# Mutations in a minibinder against an archaemetzincin family metalloprotease

The starting design is a helical minibinder of 76 residues that rests its third helix on a patch of loops and a short helical stretch of the target, an archaemetzincin family Zn-dependent metalloprotease from unclassified Theionarchaea. All structures and outcomes here are computed, so each verdict reflects a predicted interface and not a measured affinity.

Target sequence, possibly one domain of the protein: MTSLTCLRPRALKEDNLSLVPVGQVKKELLEILKDYLESLGLHITISDELPLPERGYNKKRNQYVVQPFITLAERLEGHNLLVTAADLYAPGLTFIFGYGPGPNAVISTARLKGSLLKERMIKEAVHELGHIFSLEHCPNHKCVMHFSNVLADTDYKNKEFCPQCQKLWPFQGK

Starting binder sequence: DEMKRRVEELKRELNKMVKEIEKLSPQYAKKARKLIKNIDKADEEQRELYAEFFRTRFKRVLRELRRIEKEKKEQQ

Here is the predicted structure of the unmutated complex.
Amino acid sequence: MTSLTCLRPRALKEDNLSLVPVGQVKKELLEILKDYLESLGLHITISDELPLPERGYNKKRNQYVVQPFITLAERLEGHNLLVTAADLYAPGLTFIFGYGPGPNAVISTARLKGSLLKERMIKEAVHELGHIFSLEHCPNHKCVMHFSNVLADTDYKNKEFCPQCQKLWPFQGK
Amino acid sequence: DEMKRRVEELKRELNKMVKEIEKLSPQYAKKARKLIKNIDKADEEQRELYAEFFRTRFKRVLRELRRIEKEKKEQQ
Repeated sequence: MTSLTCLRPRALKEDNLSLVPVGQVKKELLEILKDYLESLGLHITISDELPLPERGYNKKRNQYVVQPFITLAERLEGHNLLVTAADLYAPGLTFIFGYGPGPNAVISTARLKGSLLKERMIKEAVHELGHIFSLEHCPNHKCVMHFSNVLADTDYKNKEFCPQCQKLWPFQGK
Repeated sequence: DEMKRRVEELKRELNKMVKEIEKLSPQYAKKARKLIKNIDKADEEQRELYAEFFRTRFKRVLRELRRIEKEKKEQQ
């Protein structure tokens, strides 16, 4: 019988991530994210839907300020990626695609419309998860960790890490 | 009311953090003071959320600036 130290599931806890739909999000999109993120070495659980926050809706903008989503995520255990169809902004910005201050992140699909929705969503999710796991913005315009101001920036970059950022990614891809 | 009291407490905390940031990065302190003005521009019911967003952001910035300063002193 090995020691309790050898039986502790340390690696599983660190590689676990919950996808948390906030508001209605198509199950197909959540499954696509799950499949791709598992290819990066994460263990993904899709949680039950949570309601949109009761605070933070700005009627004049038809947007939510992002903070209530992060606050909601702080009540959850472990690492969480919140996914919402609501349009988001941060104070001082007209909109954001996502925000990943760690240990949790949120992404919005509101502005990712069209035939490229799935690929754009994957890129945004990987970008914010990079922040969760301590990767910084990358100067390589083709790296998923490059900052996106607009959709054209997102469409230009790849969904993969560049070789340098890949070395910093803590999980073994499949 | 309690929300207004909470916003004022957060603003006091933010201002203390900006003074500490200024000691380490005057450039960021100038940016931080401009950002804090967005709190009063928000609708009253959202000011607490804006203040909380900035508190989290400034705490991370201050932690990073202190780490950089400590490294500089250790290299001397």

At the centre, binder Phe53 lies against target Val66, Gln67, Ala90, Pro91 and Tyr99. Binder Leu49 covers target Arg55, Val65 and Pro68, while binder Tyr50 meets target Val65, Tyr89 and Pro91 and hydrogen-bonds to Tyr89. Beside them, binder Glu52 and Phe54 touch target Gln67 and Pro91, respectively. At the polar edge, binder Gln46 hydrogen-bonds to target Tyr89 and the backbone of Gly56 and Tyr57, and binder Glu48 forms a salt bridge with target Arg55.

Each design is made from and compared with the template, meaning the best design so far. Mutations always refer to the binder.

## Design 1: E52K

With E52K, the modelled interface deteriorates sharply. Glu52, in helix 3, rests against target Gln67, whereas the lysine variant cannot be placed on the target with confidence. A positive charge may be unwelcome on a stretch of helix that faces target Arg55, though the Gln67 contact alone does not explain so large a loss. The starting design remains the template.

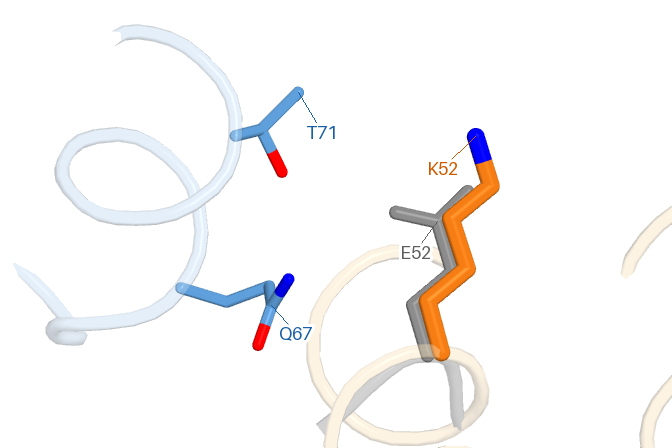
E52K laid onto the template's pose near target Gln67 and Thr71, with the old side chain gray, the new one orange and target residues blue. Each close-up shows one of several predicted models, with close polar atoms joined by dashes; a bond that most other predictions lack is treated as absent in the text.

## Design 2: Y50V and R60W

Together, Y50V and R60W make the design less likely to bind, by the model. Val50 keeps only the contact with target Pro91, giving up Val65 and Tyr89. Further along helix 3, Arg60 only grazes target Pro101, while Trp60 lies against it and hydrogen-bonds to its backbone. The pose shifts: binder Arg63 also bonds to that backbone, and binder Gln46 loses its bonds to target Gly56 and Tyr57. The losses plausibly outweigh the gains, but the two mutations cannot be judged separately. Neither is kept.

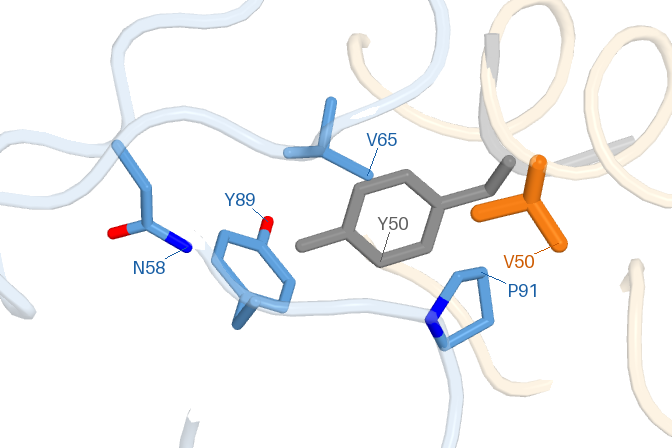
Y50V with target Asn58, Val65, Tyr89 and Pro91.

## Design 3: E52H and F53I

The pair E52H and F53I gives a far poorer modelled interface. In the template, Glu52 touches target Gln67 and Phe53 spans the central patch from target Val66 to Tyr99. The variant has no reliable placement. Loss of the aromatic ring is a reasonable suspect, although the histidine may contribute, and both mutations are dropped.

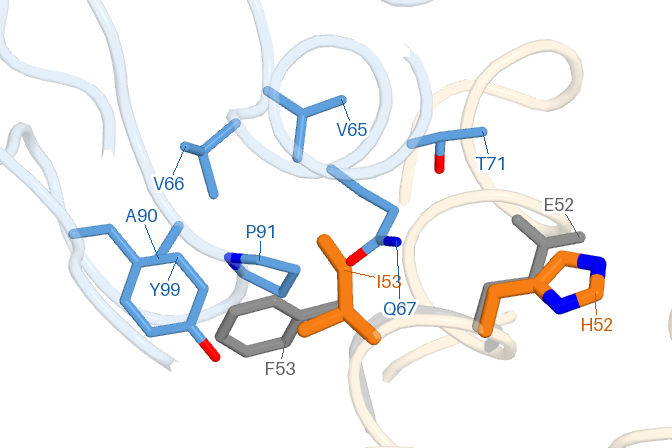
F53I and E52H laid onto the template's pose, among target residues including Val66, Gln67, Thr71, Pro91 and Tyr99.

## Design 4: F53P

F53P leaves the design much less likely to bind, by the model. The phenyl ring that lies against target Ala90, Pro91 and Tyr99 is gone, and no dependable pose emerges. Proline has little reach and lacks the backbone NH needed for helical hydrogen bonding, so it may both empty the site and distort helix 3. The template is unchanged.

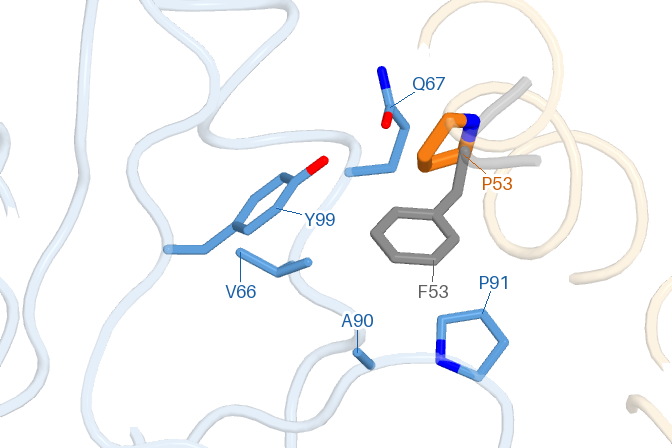
F53P overlaid on the template's pose, with target Val66, Gln67, Ala90, Pro91 and Tyr99.

## Design 5: F53V

The modelled interface deteriorates greatly with F53V. Where Phe53 links target Val66 and Gln67 to the loop residues Ala90, Pro91 and Tyr99, the valine variant finds no convincing position. Valine is nonpolar but short and β-branched, which suggests that hydrophobicity without the right size and shape is insufficient here. Phe53 stays.

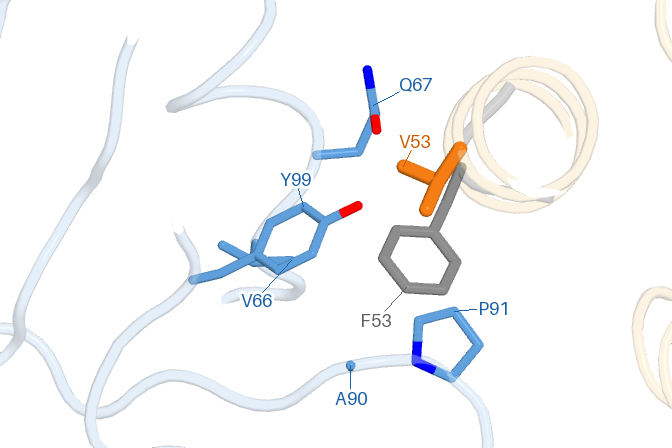
F53V overlaid on the template's pose, with target Val66, Gln67, Ala90, Pro91 and Tyr99.

## Design 6: E45D

E45D leaves the modelled interface essentially unchanged. Glu45, early in helix 3, only brushes target Arg55, and the shorter Asp45 does the same. A salt bridge appears between binder Arg60 and target Glu136 without evident benefit. This peripheral position seems to accept either acid, and the template keeps Glu45.

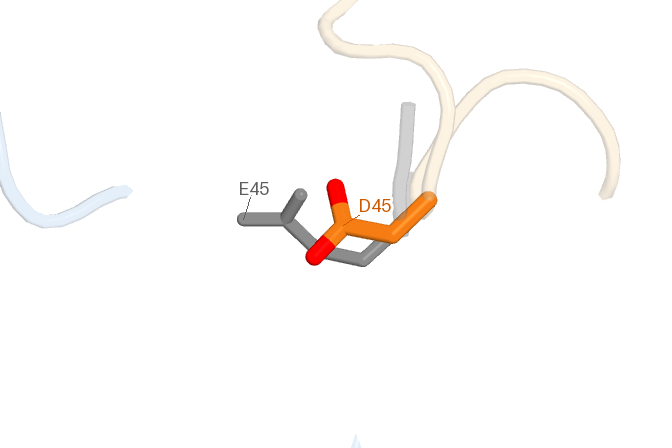
E45D, with no target residue close enough to be drawn.

## Design 7: L49R

By the model, L49R makes binding far less likely. Leu49 sits against target Arg55, Val65 and Pro68, and with arginine the binder's placement becomes uncertain. The mutation probably puts a charge on a nonpolar surface, next to the like charge of target Arg55. It is not carried forward.

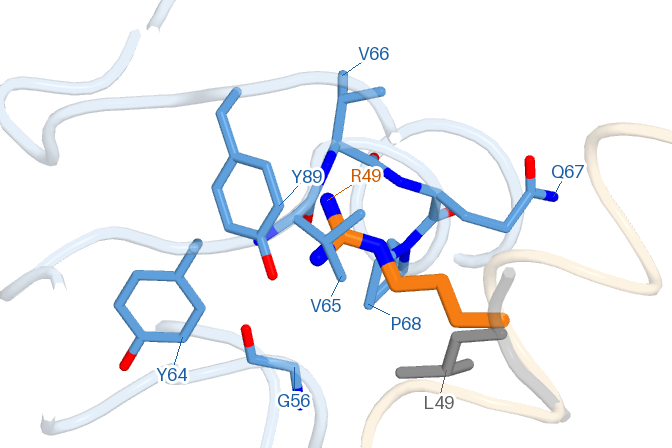
L49R laid onto the template's pose, near target residues including Val65, Gln67, Pro68 and Tyr89.

## Design 8: N38L and I68K

With N38L and I68K, the modelled interface improves. In helix 2, Asn38 skims target Gly92, and Leu38 lightly touches both Pro91 and Gly92. Position 68, in helix 3, has no consistent target contact as either isoleucine or lysine. A backbone hydrogen bond also forms between binder Phe53 and target Gln67.

Leucine may suit the nonpolar proline ring, and lysine may suit an exposed helical position, but these small contact changes do not show which mutation matters. Both enter the template.

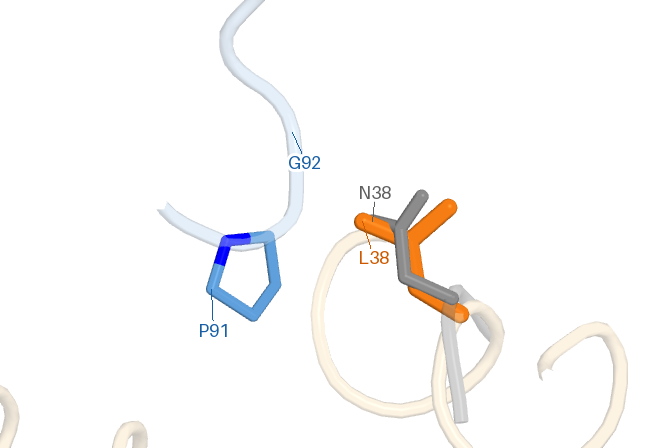
N38L beside target Pro91 and Gly92.

## Design 9: L49Q

L49Q yields a design that is less likely to bind, by the model. Gln49 retains leucine's contacts with target Val65 and Pro68 but loses Arg55, and the backbone hydrogen bond between binder Phe53 and target Gln67 disappears. Binder Asp43 gains a salt bridge with target Lys60, while binder Glu64 nears the like charge of target Glu136. As with arginine, a polar group appears to suit this surface less well than leucine does. Leu49 is retained.

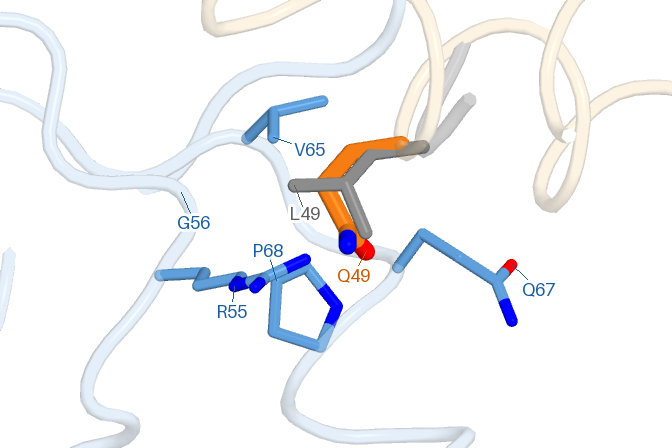
L49Q with target Arg55, Gly56, Val65, Gln67 and Pro68.

## Design 10: F53M

F53M causes a large deterioration of the modelled interface. Met53 touches target Val65, Gln67 and Pro91, but lacks phenylalanine's contacts with Val66, Ala90 and Tyr99 and the backbone hydrogen bond with Gln67.

The binder also moves. Its Glu52 leaves target Gln67 and replaces binder Glu48 as the partner of target Arg55, and its Tyr50 loses target Val65. New contacts from binder Leu38 to target Pro91 and binder Asp43 to target Lys60 do not compensate. A flexible chain apparently cannot stand in for the broad, flat ring, so the template keeps Phe53.

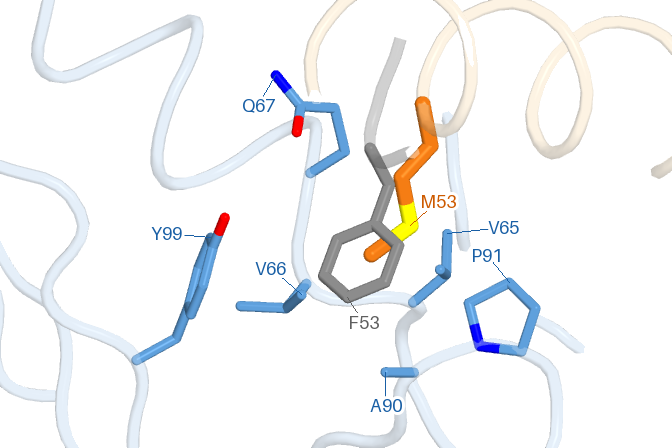
F53M with target Val65, Val66, Gln67, Ala90, Pro91 and Tyr99.

## Design 11: Y50L

The Y50L design is much less likely to bind, by the model. Tyr50 lies against target Val65, Tyr89 and Pro91 and hydrogen-bonds to Tyr89, while the leucine variant has no trustworthy pose. Leucine, like the valine in design 2, removes both ring and hydroxyl, so either feature or both may be important. The mutation is set aside.

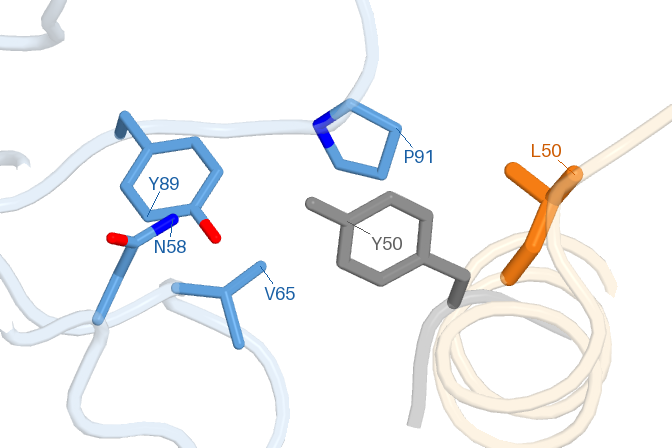
Y50L with target Asn58, Val65, Tyr89 and Pro91.

## Design 12: M3Y

After M3Y, the design is about as likely to bind as the template, by the model. Met3, in helix 1, has a marginal contact with target Arg55, and Tyr3 has no lasting one. Elsewhere, binder Gln46 settles against target Gly56, binder Glu64 approaches the like charge of target Glu136, and binder Phe53 loses its backbone hydrogen bond with target Gln67. Position 3 seems too remote to matter much, and Met3 stays.

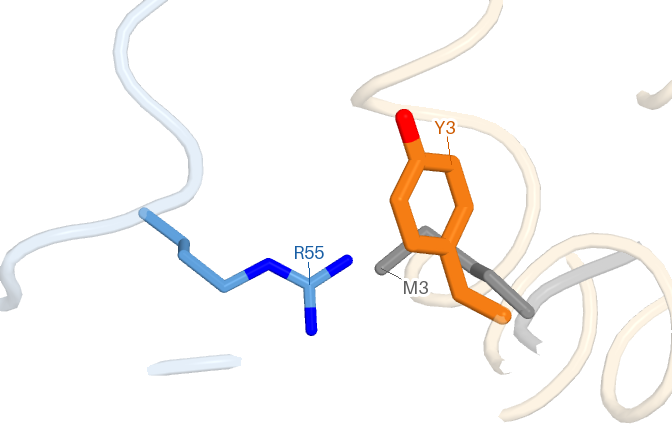
M3Y with target Arg55.

## Design 13: F53K

Under F53K, the modelled interface deteriorates severely. No credible pose remains to replace Phe53's central packing and its backbone hydrogen bond with target Gln67. Lysine lacks the ring, like the other replacements at this position, and probably adds the cost of burying a charge. The template stands.

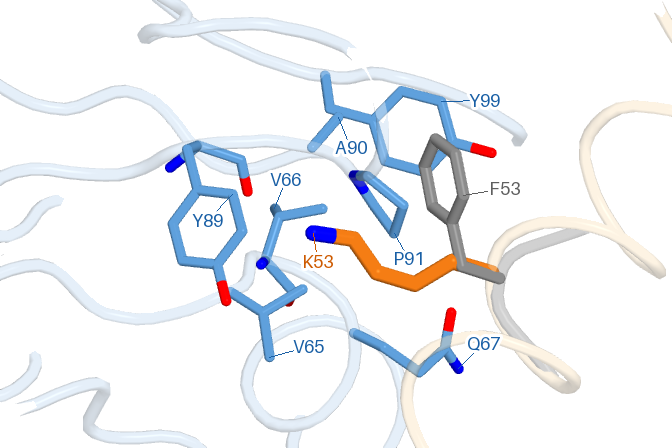
F53K laid onto the template's pose, among target residues including Val66, Gln67, Ala90, Pro91 and Tyr99.

## Design 14: E52L

E52L makes the design more likely to bind, by the model. Leu52 rests against target Gln67 just as Glu52 does, and the gain comes despite binder Glu64 moving near the like charge of target Glu136.

The contacts alone do not explain the result. Leucine favors helices and may cover Gln67 without the cost of stripping water from a carboxylate. This also suggests that the trouble with E52K lies in adding lysine more than in removing the acid. Leu52 joins the template.

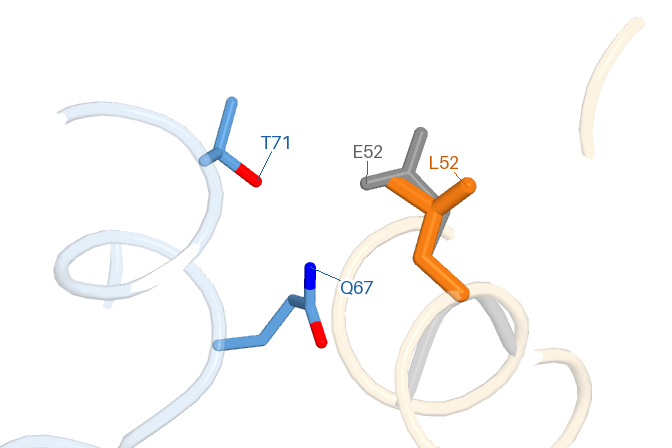
E52L beside target Gln67 and Thr71.

## Design 15: E45W

With E45W, binding becomes far less likely, by the model. Glu45 has only a glancing contact with target Arg55, yet the tryptophan variant cannot be positioned reliably. That faint contact hardly accounts for the loss. Since aspartate is tolerated, the bulky indole may crowd the nearby target loop, or the negative charge may be useful. Glu45 is kept.

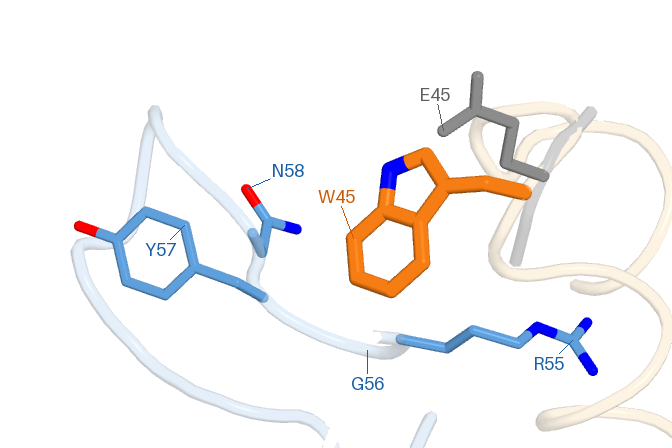
E45W overlaid on the template's pose, with target Arg55, Gly56, Tyr57 and Asn58.

## Design 16: R57E

The modelled interface improves with R57E. Arg57, a helical turn beyond Phe53, has no persistent target contact, whereas Glu57 hydrogen-bonds with target Tyr99, including through a backbone bond. A carboxylate is a good acceptor for a tyrosine hydroxyl, which may help secure this part of helix 3.

Other contacts adjust too. Binder Leu38 settles on target Pro91, binder Asp43 pairs with target Lys60, and binder Thr56 hydrogen-bonds to target Gln67. In exchange, Gln67 loses a contact with binder Leu49 and its backbone hydrogen bond with binder Phe53. Glu57 is carried into the template.

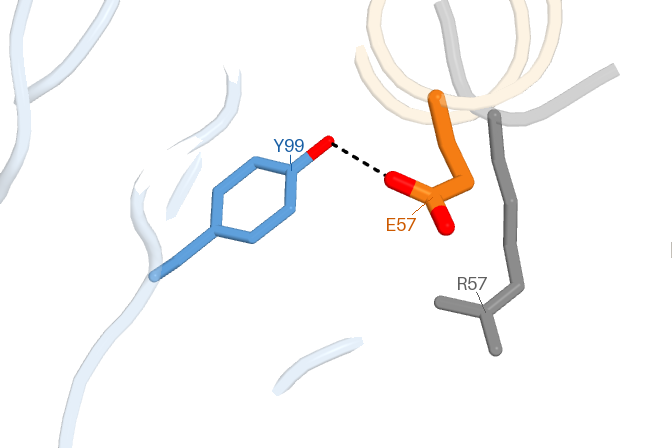
R57E beside target Tyr99.

## Design 17: K68N

K68N makes no appreciable difference to the modelled interface. In the current template, Lys68 forms a salt bridge with target Glu136, which the shorter, neutral Asn68 scarcely reaches. The bridge seems dispensable, perhaps because water screens charges at the edge of the interface. Lys68 remains.

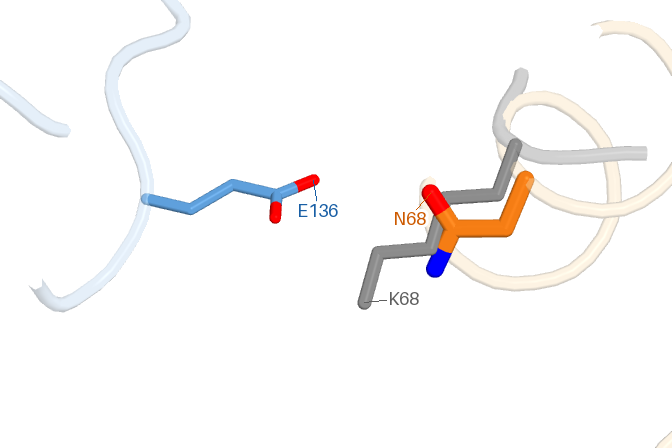
K68N beside target Glu136.

## The final design: N38L, E52L, R57E and I68K

Design 16 is the best of the series and, by the model, is far more likely to bind than the starting design.

Final binder sequence: DEMKRRVEELKRELNKMVKEIEKLSPQYAKKARKLIKLIDKADEEQRELYALFFRTEFKRVLRELRRKEKEKKEQQ

Its confidently predicted interface keeps the core of Leu49, Tyr50, Phe53 and Phe54 and extends further along helix 3. Binder Thr56 and Glu57 engage target Tyr99, and binder Thr56, Arg60 and Arg63 meet target Pro101. Binder Arg67 and Lys68 form salt bridges with target Glu136, although binder Glu64 remains close to that like charge.

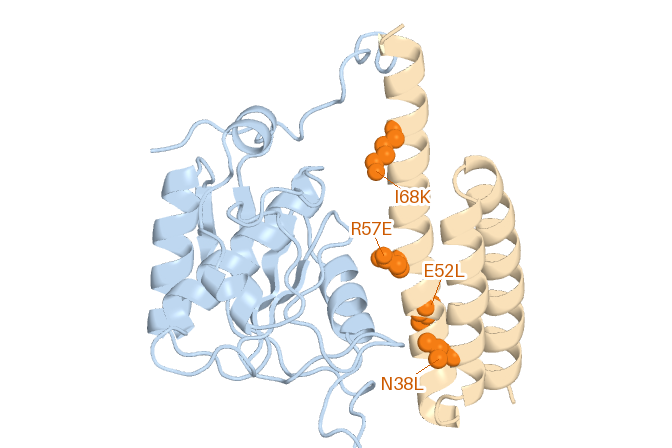
The whole final complex, with the target pale blue, the binder pale orange and the side chains that differ from the start as orange spheres.

## What this target wants from a binder

The predictions favor a helix that lays nonpolar and aromatic side chains across target Val65 to Pro68 and Tyr89 to Pro91. Binder positions 49, 50 and 53 carry this interface. Position 53 prefers phenylalanine by a wide margin over the smaller, flexible or charged replacements tried. Position 50 prefers tyrosine, which offers both packing and a hydrogen bond to target Tyr89, and position 49 prefers leucine to polar or positive side chains.

Around that core, the predictions favor leucine at 52 against target Gln67 and glutamate at 57 facing target Tyr99. Leu38 and Lys68 are supported only as a pair, and asparagine serves about equally at 68. Peripheral salt bridges can come and go with little effect, and new ones do not rescue a disrupted core. The changes to avoid, by the model, are removing the ring at 50 or 53, making 49 polar, placing a positive charge at 49, 52 or 53, and exchanging the acid at 45 for a bulky tryptophan.